# Fitting a minibinder to the surface of YaaA

The binder covered a patch of the peroxide stress protein YaaA, from Pseudomonadota, where two stretches of the chain met. One supplied a threonine, a proline and a leucine. The other was a helix displaying phenylalanine, glycine and leucine, with a positively charged edge of arginine and lysine.

Target sequence: MKKRIALVSCVKSKRQHAVAAAEMYTSPLFAGMRRYAERHTDAWYILSAEFGLLRPDTVISPYERTLNTMLKHERAIWAERVKQQLNDVLSAEASVVVLAGKRYRESLIPFLESKQLSVEVPMHGLSFGRQLRWLKEH

Starting binder, 69 residues: DEHFESMDEMIDVMLDLAEGQPELRRLAKAYKRDQSKANAQRVIDYLKRMGGDLELMFADSIEYLIRNQ

Predicted complex (target, then binder):
């Protein structure tokens, strides 16, 4: 049976205390992406600017790091870390749903495709408002 | 970035996501028709009174779009 995996990017707005990673991020966009992942996939992981690939139940502290303000070299280091972590969790027959902004996904999509995994980015090209609508409807 | 591209888009998304909130829908429709400061404030006041994460996001978005128009 093919395992369907979601990758969900973190957002800026966060709780002020250590909590499980799934509970850390407080935007309606993250809530919608989490709901989609929990409804439509077998497992999901968070793409964290600070910690790389996170299991949803890992307890983390709040942080300020974001890929949006990283230099290109820093994003490349982050991406290599995440790729190594993905190698540890992805099966050879996984299909991957990417619910992540461009900065988080841009180097990961080619990596996943090079492993010959099925990859979809269902909200590709949608504006913020259209992403919220899409998540409500699916 | 998590921001709407225009006031019209924001209002349309707010209407779509306000199912089950008839007062918000009424205020949002009035604001869509007449984007006066008075109508904006009525929507903002209602959203802040409700106080949920979604409502506060919409209130912040109205204020942002007015400031940056």
């Amino acid at each position: 049976m093919k395992k369907r995996i979601a990758l969900v990017s973190c957002v800026k707005s966060k709780r002020q205390h250590a909590v499980a990673a799934a509970e850390m991020y407080t935007s309606p966009l993250f809530a919608g992406m989490r709901r989609y992942a929990e409804r439509h996939t077998d497992a999901w992981y968070i793409l964290s600017a600070e910690f790389g690939l996170l299991r949803p139940d890992t307890v983390i502290s709040p942080y300020e790091r974001t890929l949006n303000t990283m230099l290109k070299h820093e994003r490349a280091i982050w991406a290599e870390r995440v790729k190594q972590q993905l190698n540890d969790v992805l099966s050879a027959e996984a299909s991957v749903v990417v619910l992540a902004g461009k900065r988080y996904r841009e180097s990961l999509i080619p990596f996943l495709e090079s492993k010959q995994l099925s990859v979809e980015v269902p909200m590709h090209g949608l504006s913020f408002g259209r992403q919220l609508r899409w998540l409500k409807e699916h | 970035d998590e921001h709407f591209e225009s006031m019209d888009e924001m209002i349309d998304v707010m209407l779509d996501l306000a199912e089950g909130q008839p007062e918000l829908r009424r205020l949002a429709k009035a604001y869509k028709r007449d984007q006066s400061k008075a109508n904006a404030q009525r929507v903002i006041d209602y959203l802040k009174r409700m106080g949920g994460d979604l409502e506060l996001m919409f209130a912040d978005s109205i204020e942002y779009l007015i400031r940056n128009q």

Every structure and binding effect described here came from computation rather than measurement.

In the starting model, the binder's N-terminal loop lay against target Leu29, Phe128, Gly129 and Leu132. Its helix 1 and the following loop ran from target Ser127 to Lys136, while its helix 4 covered target Pro28. A script chose the swaps for each candidate and applied them to the parent sequence, meaning the best design so far. Swapped residues always belong to the binder.

## The N-terminal loop and helix 1

The first candidate carried histidine in place of Phe4, aspartate in place of Glu5, glutamate in place of Asp12 and methionine in place of Leu17. It was predicted to be severely damaging, with no reliable binding position. Phe4 had rested on target Phe128, Gly129 and Leu132. Glycine leaves room for a ring to approach closely, and the more polar histidine may have suited this greasy spot poorly, though the other swaps could have contributed.

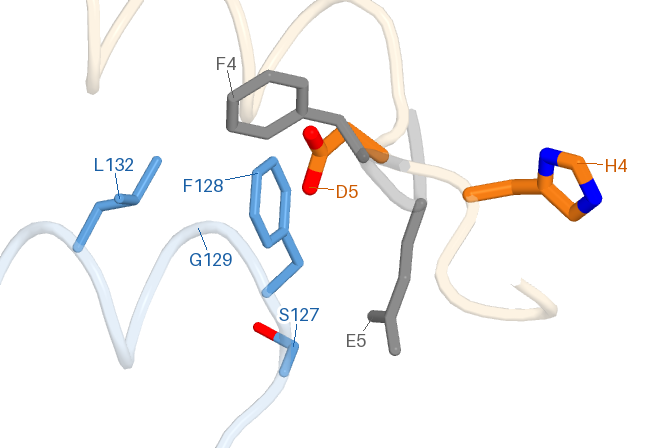
Histidine in place of Phe4 and aspartate in place of Glu5, overlaid on the earlier pose, with old side chains gray, new ones orange and target Ser127, Phe128, Gly129 and Leu132 blue. These views use one predicted model apiece and draw its polar contacts as dashes; only those that persist from model to model count as bonds in the text.

Asparagine in place of His3, with tryptophan in place of Leu17, was also predicted to be highly damaging. His3 had only grazed target Phe128, whereas Leu17 had leaned on target Lys136. The candidate could not be placed with confidence, possibly because the bulky indole did not fit between the helices.

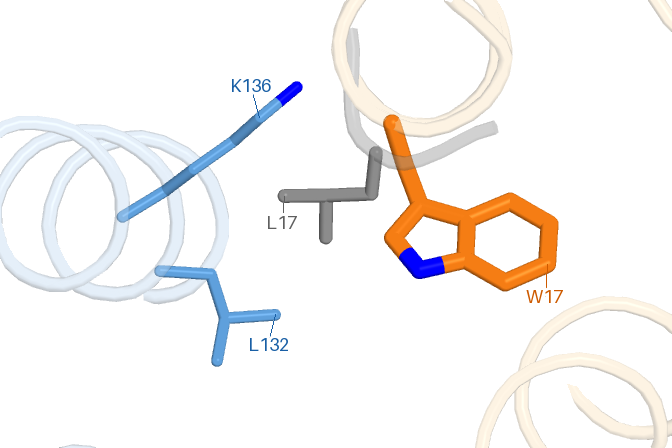
Tryptophan in place of Leu17, beside target Leu132 and Lys136.

Arginine in place of His3, with threonine in place of Ala18, was predicted to be advantageous. Arg3 brushed target Phe128 just as histidine had, and loop position 18 made no lasting target contact before or after, so the contacts did not explain the gain. Both swaps were carried forward in the new parent sequence.

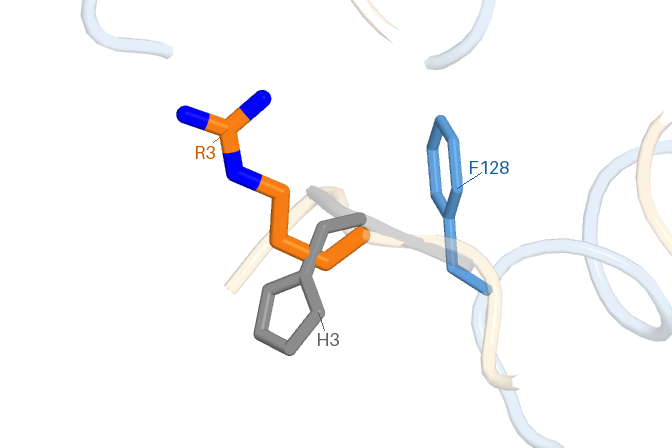
Arginine in place of His3, beside target Phe128.

Next came alanine in place of Glu2, valine in place of Glu9, glutamine in place of Val13 and lysine in place of Asp16, a set predicted to be severely damaging. Val13 had sat against target Gly129, Leu132 and Arg133, and Asp16 had formed a salt bridge with that arginine. A polar amide amid the packing, or a positive charge facing arginine, might explain why no credible complex emerged.

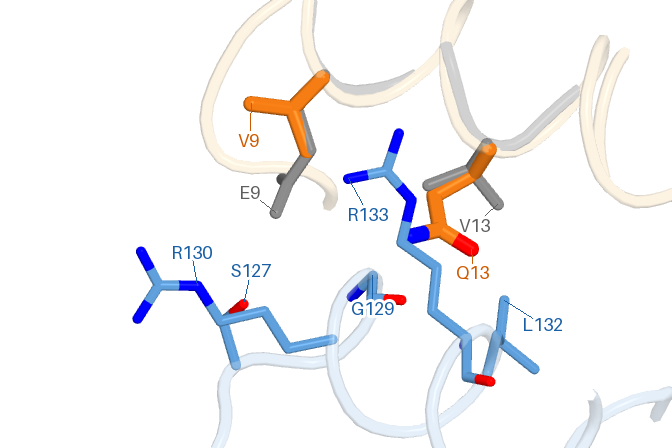
Glutamine in place of Val13 and valine in place of Glu9, overlaid on the earlier pose near target Ser127, Leu132 and Arg133.

Leucine in place of Phe4, arginine in place of Glu9, tyrosine in place of Asp16 and methionine in place of Leu17 were together predicted to be very damaging. They removed the ring lying on target Phe128 and the acidic partners of target Ser127 and Arg133. The binder's position became uncertain, and no single swap could be blamed.

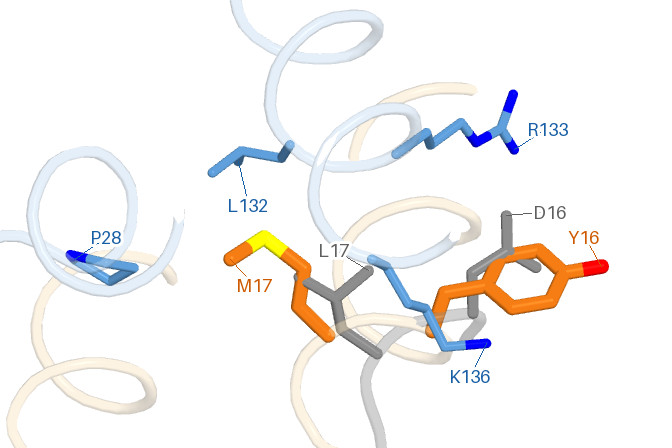
Tyrosine in place of Asp16 and methionine in place of Leu17, overlaid on the earlier pose near target Leu132, Arg133 and Lys136.

## Around target Leu29 and Phe128

A candidate with tryptophan in place of Glu2 and serine in place of Glu5 was predicted to be strongly damaging, and had no dependable pose. In the binder's opening loop, Glu2 had nestled against target Leu29 and Phe128, while Glu5 only skimmed target Ser127. Glutamate can pack through its methylene groups while keeping its charge in water, an arrangement tryptophan may have been unable to copy.

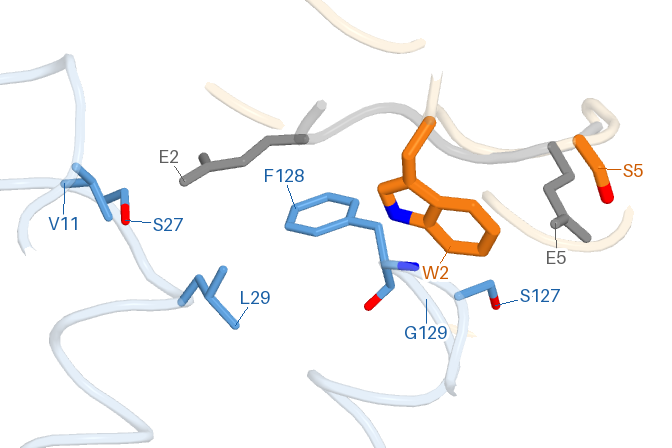
Tryptophan in place of Glu2 and serine in place of Glu5, overlaid on the earlier pose near target Leu29, Ser127 and Phe128.

Pairing glutamine in place of Glu2 with threonine in place of Glu9 was predicted to be severely damaging. No convincing interface remained. Glutamine nearly preserves glutamate's shape, so perhaps the lost charge mattered, or the shorter threonine could not reproduce the hydrogen bond from Glu9 to target Ser127.

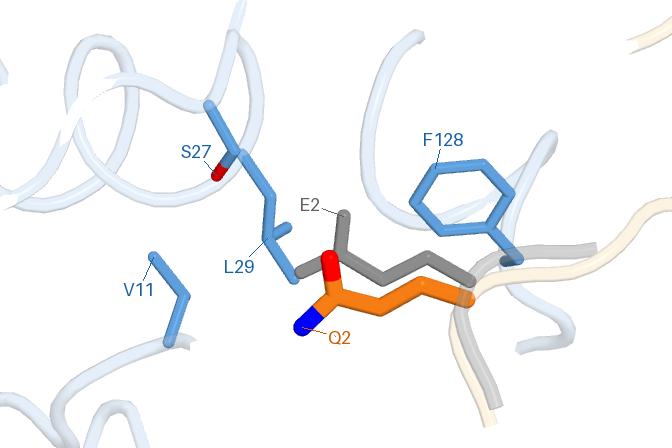
Glutamine in place of Glu2, beside target Val11, Ser27, Leu29 and Phe128.

For leucine in place of Glu2 and threonine in place of Leu17, the predicted effect was again highly damaging, leaving the pose unresolved. Leucine offered target Leu29 and Phe128 a greasier partner, but threonine offered target Lys136 less nonpolar surface. Either end of the interface could have been responsible.

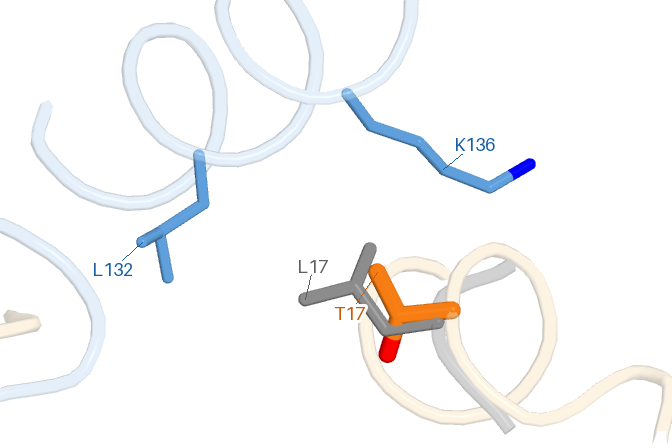
Threonine in place of Leu17, overlaid on the earlier pose near target Leu132 and Lys136.

## Helix 4 and its neighbours

Asparagine in place of both Glu9 and Asp53 was predicted to be damaging, though less drastically. The hydrogen bond to target Ser127 disappeared, leaving Asn9 in faint contact with target Gly129. On helix 4, Asn53 hydrogen-bonded to the backbone of target Thr26, against which aspartate had simply rested. Target Leu132 also exchanged binder Val13 for Leu17 as a partner. The new contacts apparently did not repay those lost.

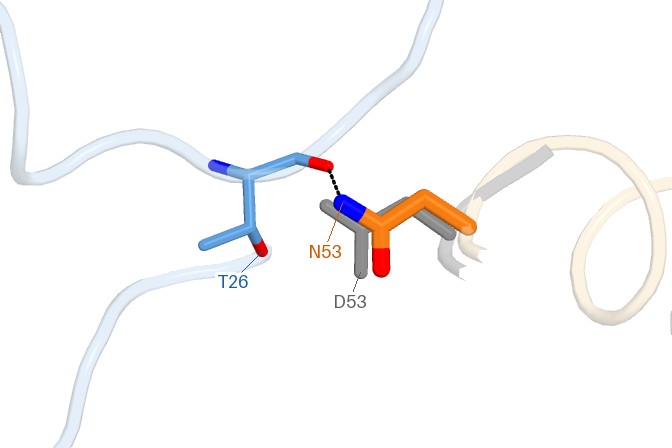
Asparagine in place of Asp53, beside target Thr26.

Another candidate combined asparagine in place of Asp1, tyrosine in place of Asp16 and glutamine in place of both Glu9 and Leu17. The combination was predicted to be severely damaging and gave no trustworthy complex. Asp1 had hardly touched target Phe128, so the helix 1 swaps, facing target Ser127, Arg133 and Lys136, seemed the likelier causes.

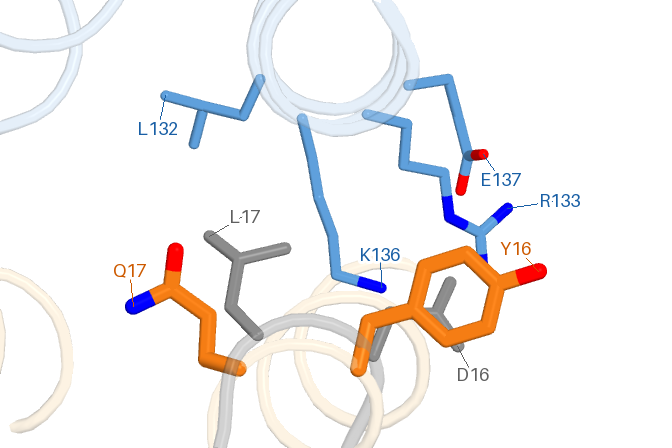
Tyrosine in place of Asp16 and glutamine in place of Leu17, overlaid on the earlier pose near target Leu132, Arg133 and Lys136.

Histidine in place of both Asp1 and Glu2, threonine in place of Glu5 and tyrosine in place of Met57 were predicted to be very damaging as a group. From helix 4, flexible Met57 had spanned target Pro28, Phe128 and Leu132. A rigid ring may have fitted that junction badly, but Glu2 changed too, and there was no firm pose to inspect.

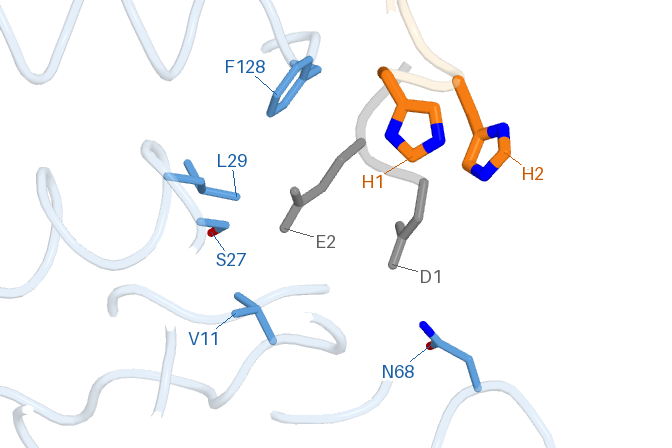
Histidine in place of Glu2 and Asp1, overlaid on the earlier pose near target Leu29, Asn68 and Phe128.

With leucine in place of Glu5, glutamate in place of Asp16, serine in place of Asp53 and tryptophan in place of Leu54, the effect was predicted to be strongly damaging. Asp53 and Leu54 had lain against target Thr26 and Pro28, respectively. Crowding by tryptophan was one possible reason the binder found no clear seat.

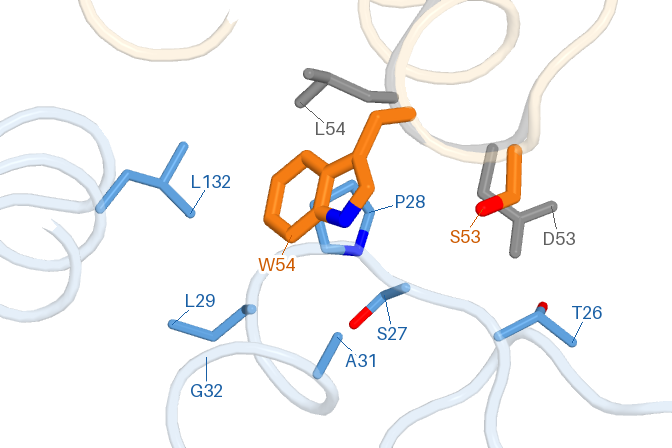
Tryptophan in place of Leu54 and serine in place of Asp53, overlaid on the earlier pose near target Thr26 and Pro28.

## The interface rim and the helices behind it

The next swaps were tyrosine in place of Arg3, arginine in place of Glu5, glutamine in place of Asp12 and serine in place of Asp16. They were predicted to be highly damaging. Tyr3 still grazed target Phe128, but positions 5 and 12 lost their light contacts. Ser16 kept a backbone hydrogen bond to target Lys136 without the salt bridge to target Arg133, and Leu17 gained contact with target Leu132. Several changes along the rim may have added up, so the salt bridge could not be singled out.

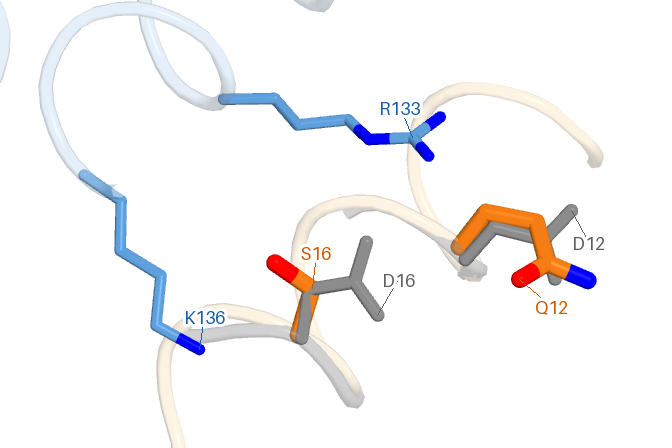
Serine in place of Asp16 and glutamine in place of Asp12, beside target Arg133 and Lys136.

Phenylalanine in place of Glu2, alongside arginine in place of Ile44, was predicted to be severely damaging, with no reliable placement. The ring may have been a poor substitute against target Leu29 and Phe128. Ile44, on helix 3, had no persistent target contact, but a charge there could have disturbed the binder's own fold.

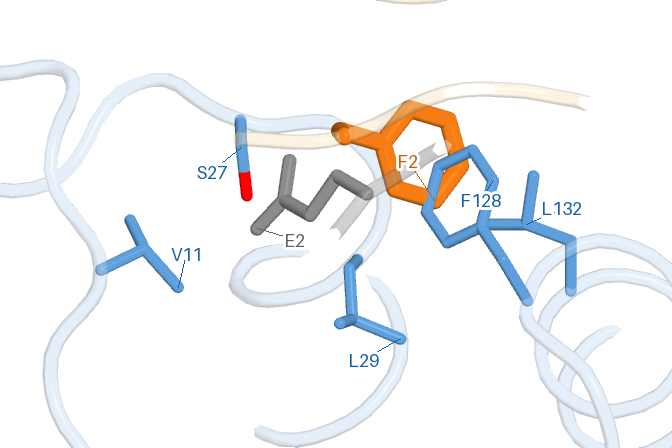
Phenylalanine in place of Glu2, overlaid on the earlier pose near target Leu29 and Phe128.

Serine in place of Asp1, glutamine in place of Glu2, glycine in place of Glu5 and aspartate in place of Glu19 made up a set predicted to be very damaging. The binding geometry became uncertain. The loop beside target Phe128 lost negative charge and probably gained flexibility, while the shorter Asp19 may not have reached target Lys136, the salt-bridge partner of Glu19.

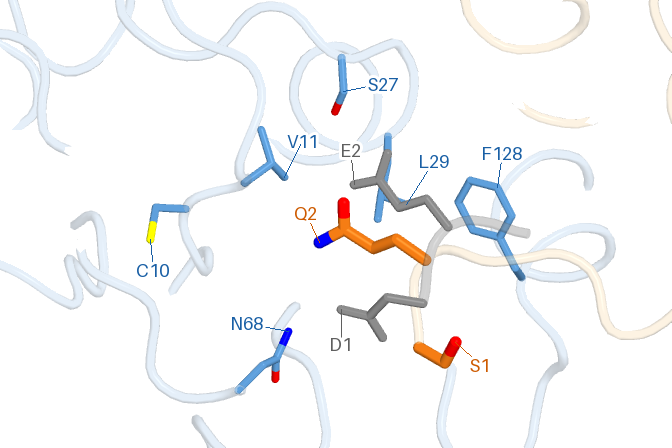
Glutamine in place of Glu2 and serine in place of Asp1, beside target Leu29, Asn68 and Phe128.

Phenylalanine in place of Glu2 returned with arginine in place of Glu5, isoleucine in place of Ala28 and leucine in place of Tyr31. This too was predicted to be strongly damaging, yielding no settled complex. Binder positions 28 and 31, on helix 2, had no steady hold on the target, so any effect of theirs was probably indirect. The recurring loss of Glu2 was suggestive, though never tested alone.

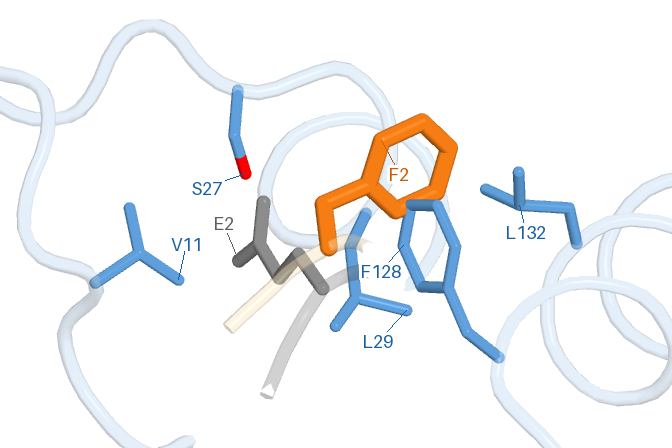
Phenylalanine in place of Glu2, overlaid on the earlier pose near target Leu29, Phe128 and Leu132.

Arginine in place of Glu9, isoleucine in place of Asp16, glutamate in place of Asp53 and threonine in place of Leu54 were predicted to be severely damaging. The charge facing target Ser127 was reversed and the side chain covering target Pro28 shrank. Altering both contacting helices at once may explain the lack of a dependable pose.

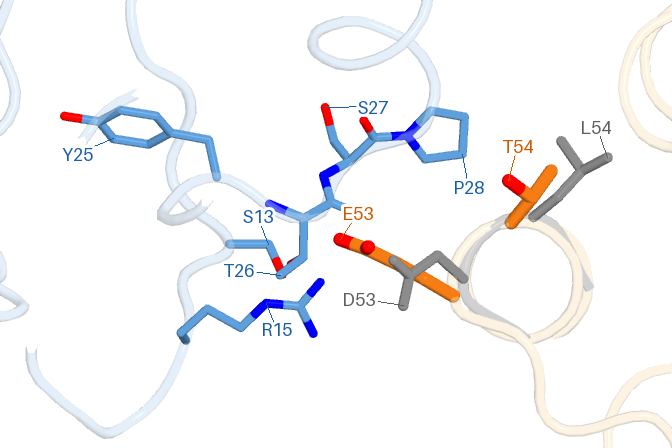
Glutamate in place of Asp53 and threonine in place of Leu54, overlaid on the earlier pose near target Arg15, Thr26 and Pro28.

Alanine in place of Asp16, isoleucine in place of Leu17, arginine in place of Gln21 and alanine in place of Leu47 were predicted to be advantageous. Ala16 lay against target Arg133, giving up aspartate's salt bridge and its backbone hydrogen bond to target Lys136. Where leucine had touched only target Lys136, Ile17 also reached Leu132 and Arg133. Binder Glu19 lost its salt bridge, and positions 21 (loop) and 47 (helix 3) still had no lasting target contact. Arginine and lysine have long hydrocarbon stems, so broader packing may have outweighed the lost charge pairs, although no swap was isolated. All four entered the parent sequence.

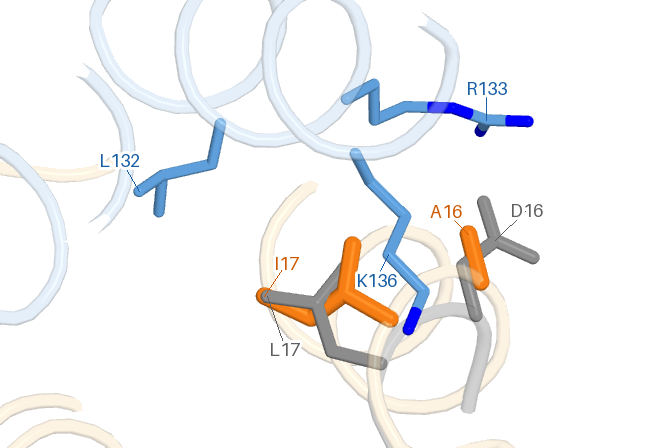
Isoleucine in place of Leu17 and alanine in place of Asp16, beside target Leu132, Arg133 and Lys136.

## The interface as a whole

That last candidate was the best overall, predicted to be far better than the start and with a confidently modelled interface. It carried Arg3, Ala16, Ile17, Thr18, Arg21 and Ala47.

Final binder: DERFESMDEMIDVMLAITEGRPELRRLAKAYKRDQSKANAQRVIDYAKRMGGDLELMFADSIEYLIRNQ

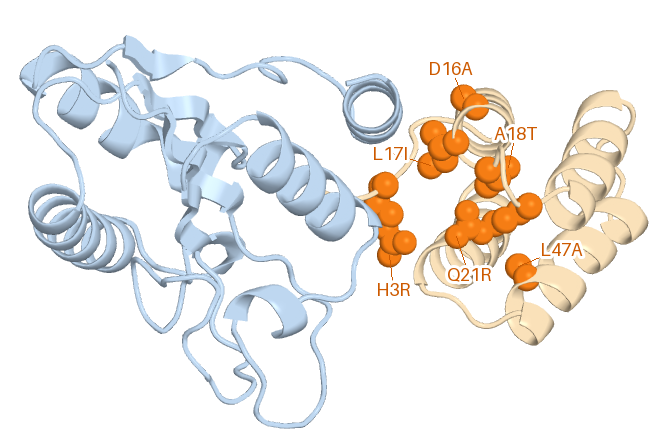
The final complex, with the target pale blue, the binder pale orange and side chains that differ from the start as orange spheres.

The predictions favored a nonpolar centre, with binder Phe4, Val13 and Met57 covering the surface around target Phe128, Gly129 and Leu132, and binder Leu54 on target Pro28. Around it, they favored glutamate at position 2 against target Leu29 and Phe128, glutamate at 9 reaching target Ser127, and aspartate at 53 beside target Thr26. At the target's basic edge, a small alanine at 16 with a branched isoleucine at 17 served in the best design without salt bridges.

Because swaps always came in groups, the warnings are tentative. The predictions disfavored every candidate that replaced Glu2 or Glu9, put an aromatic ring at 16, 17, 54 or 57, removed Phe4, or made 13 or 17 polar.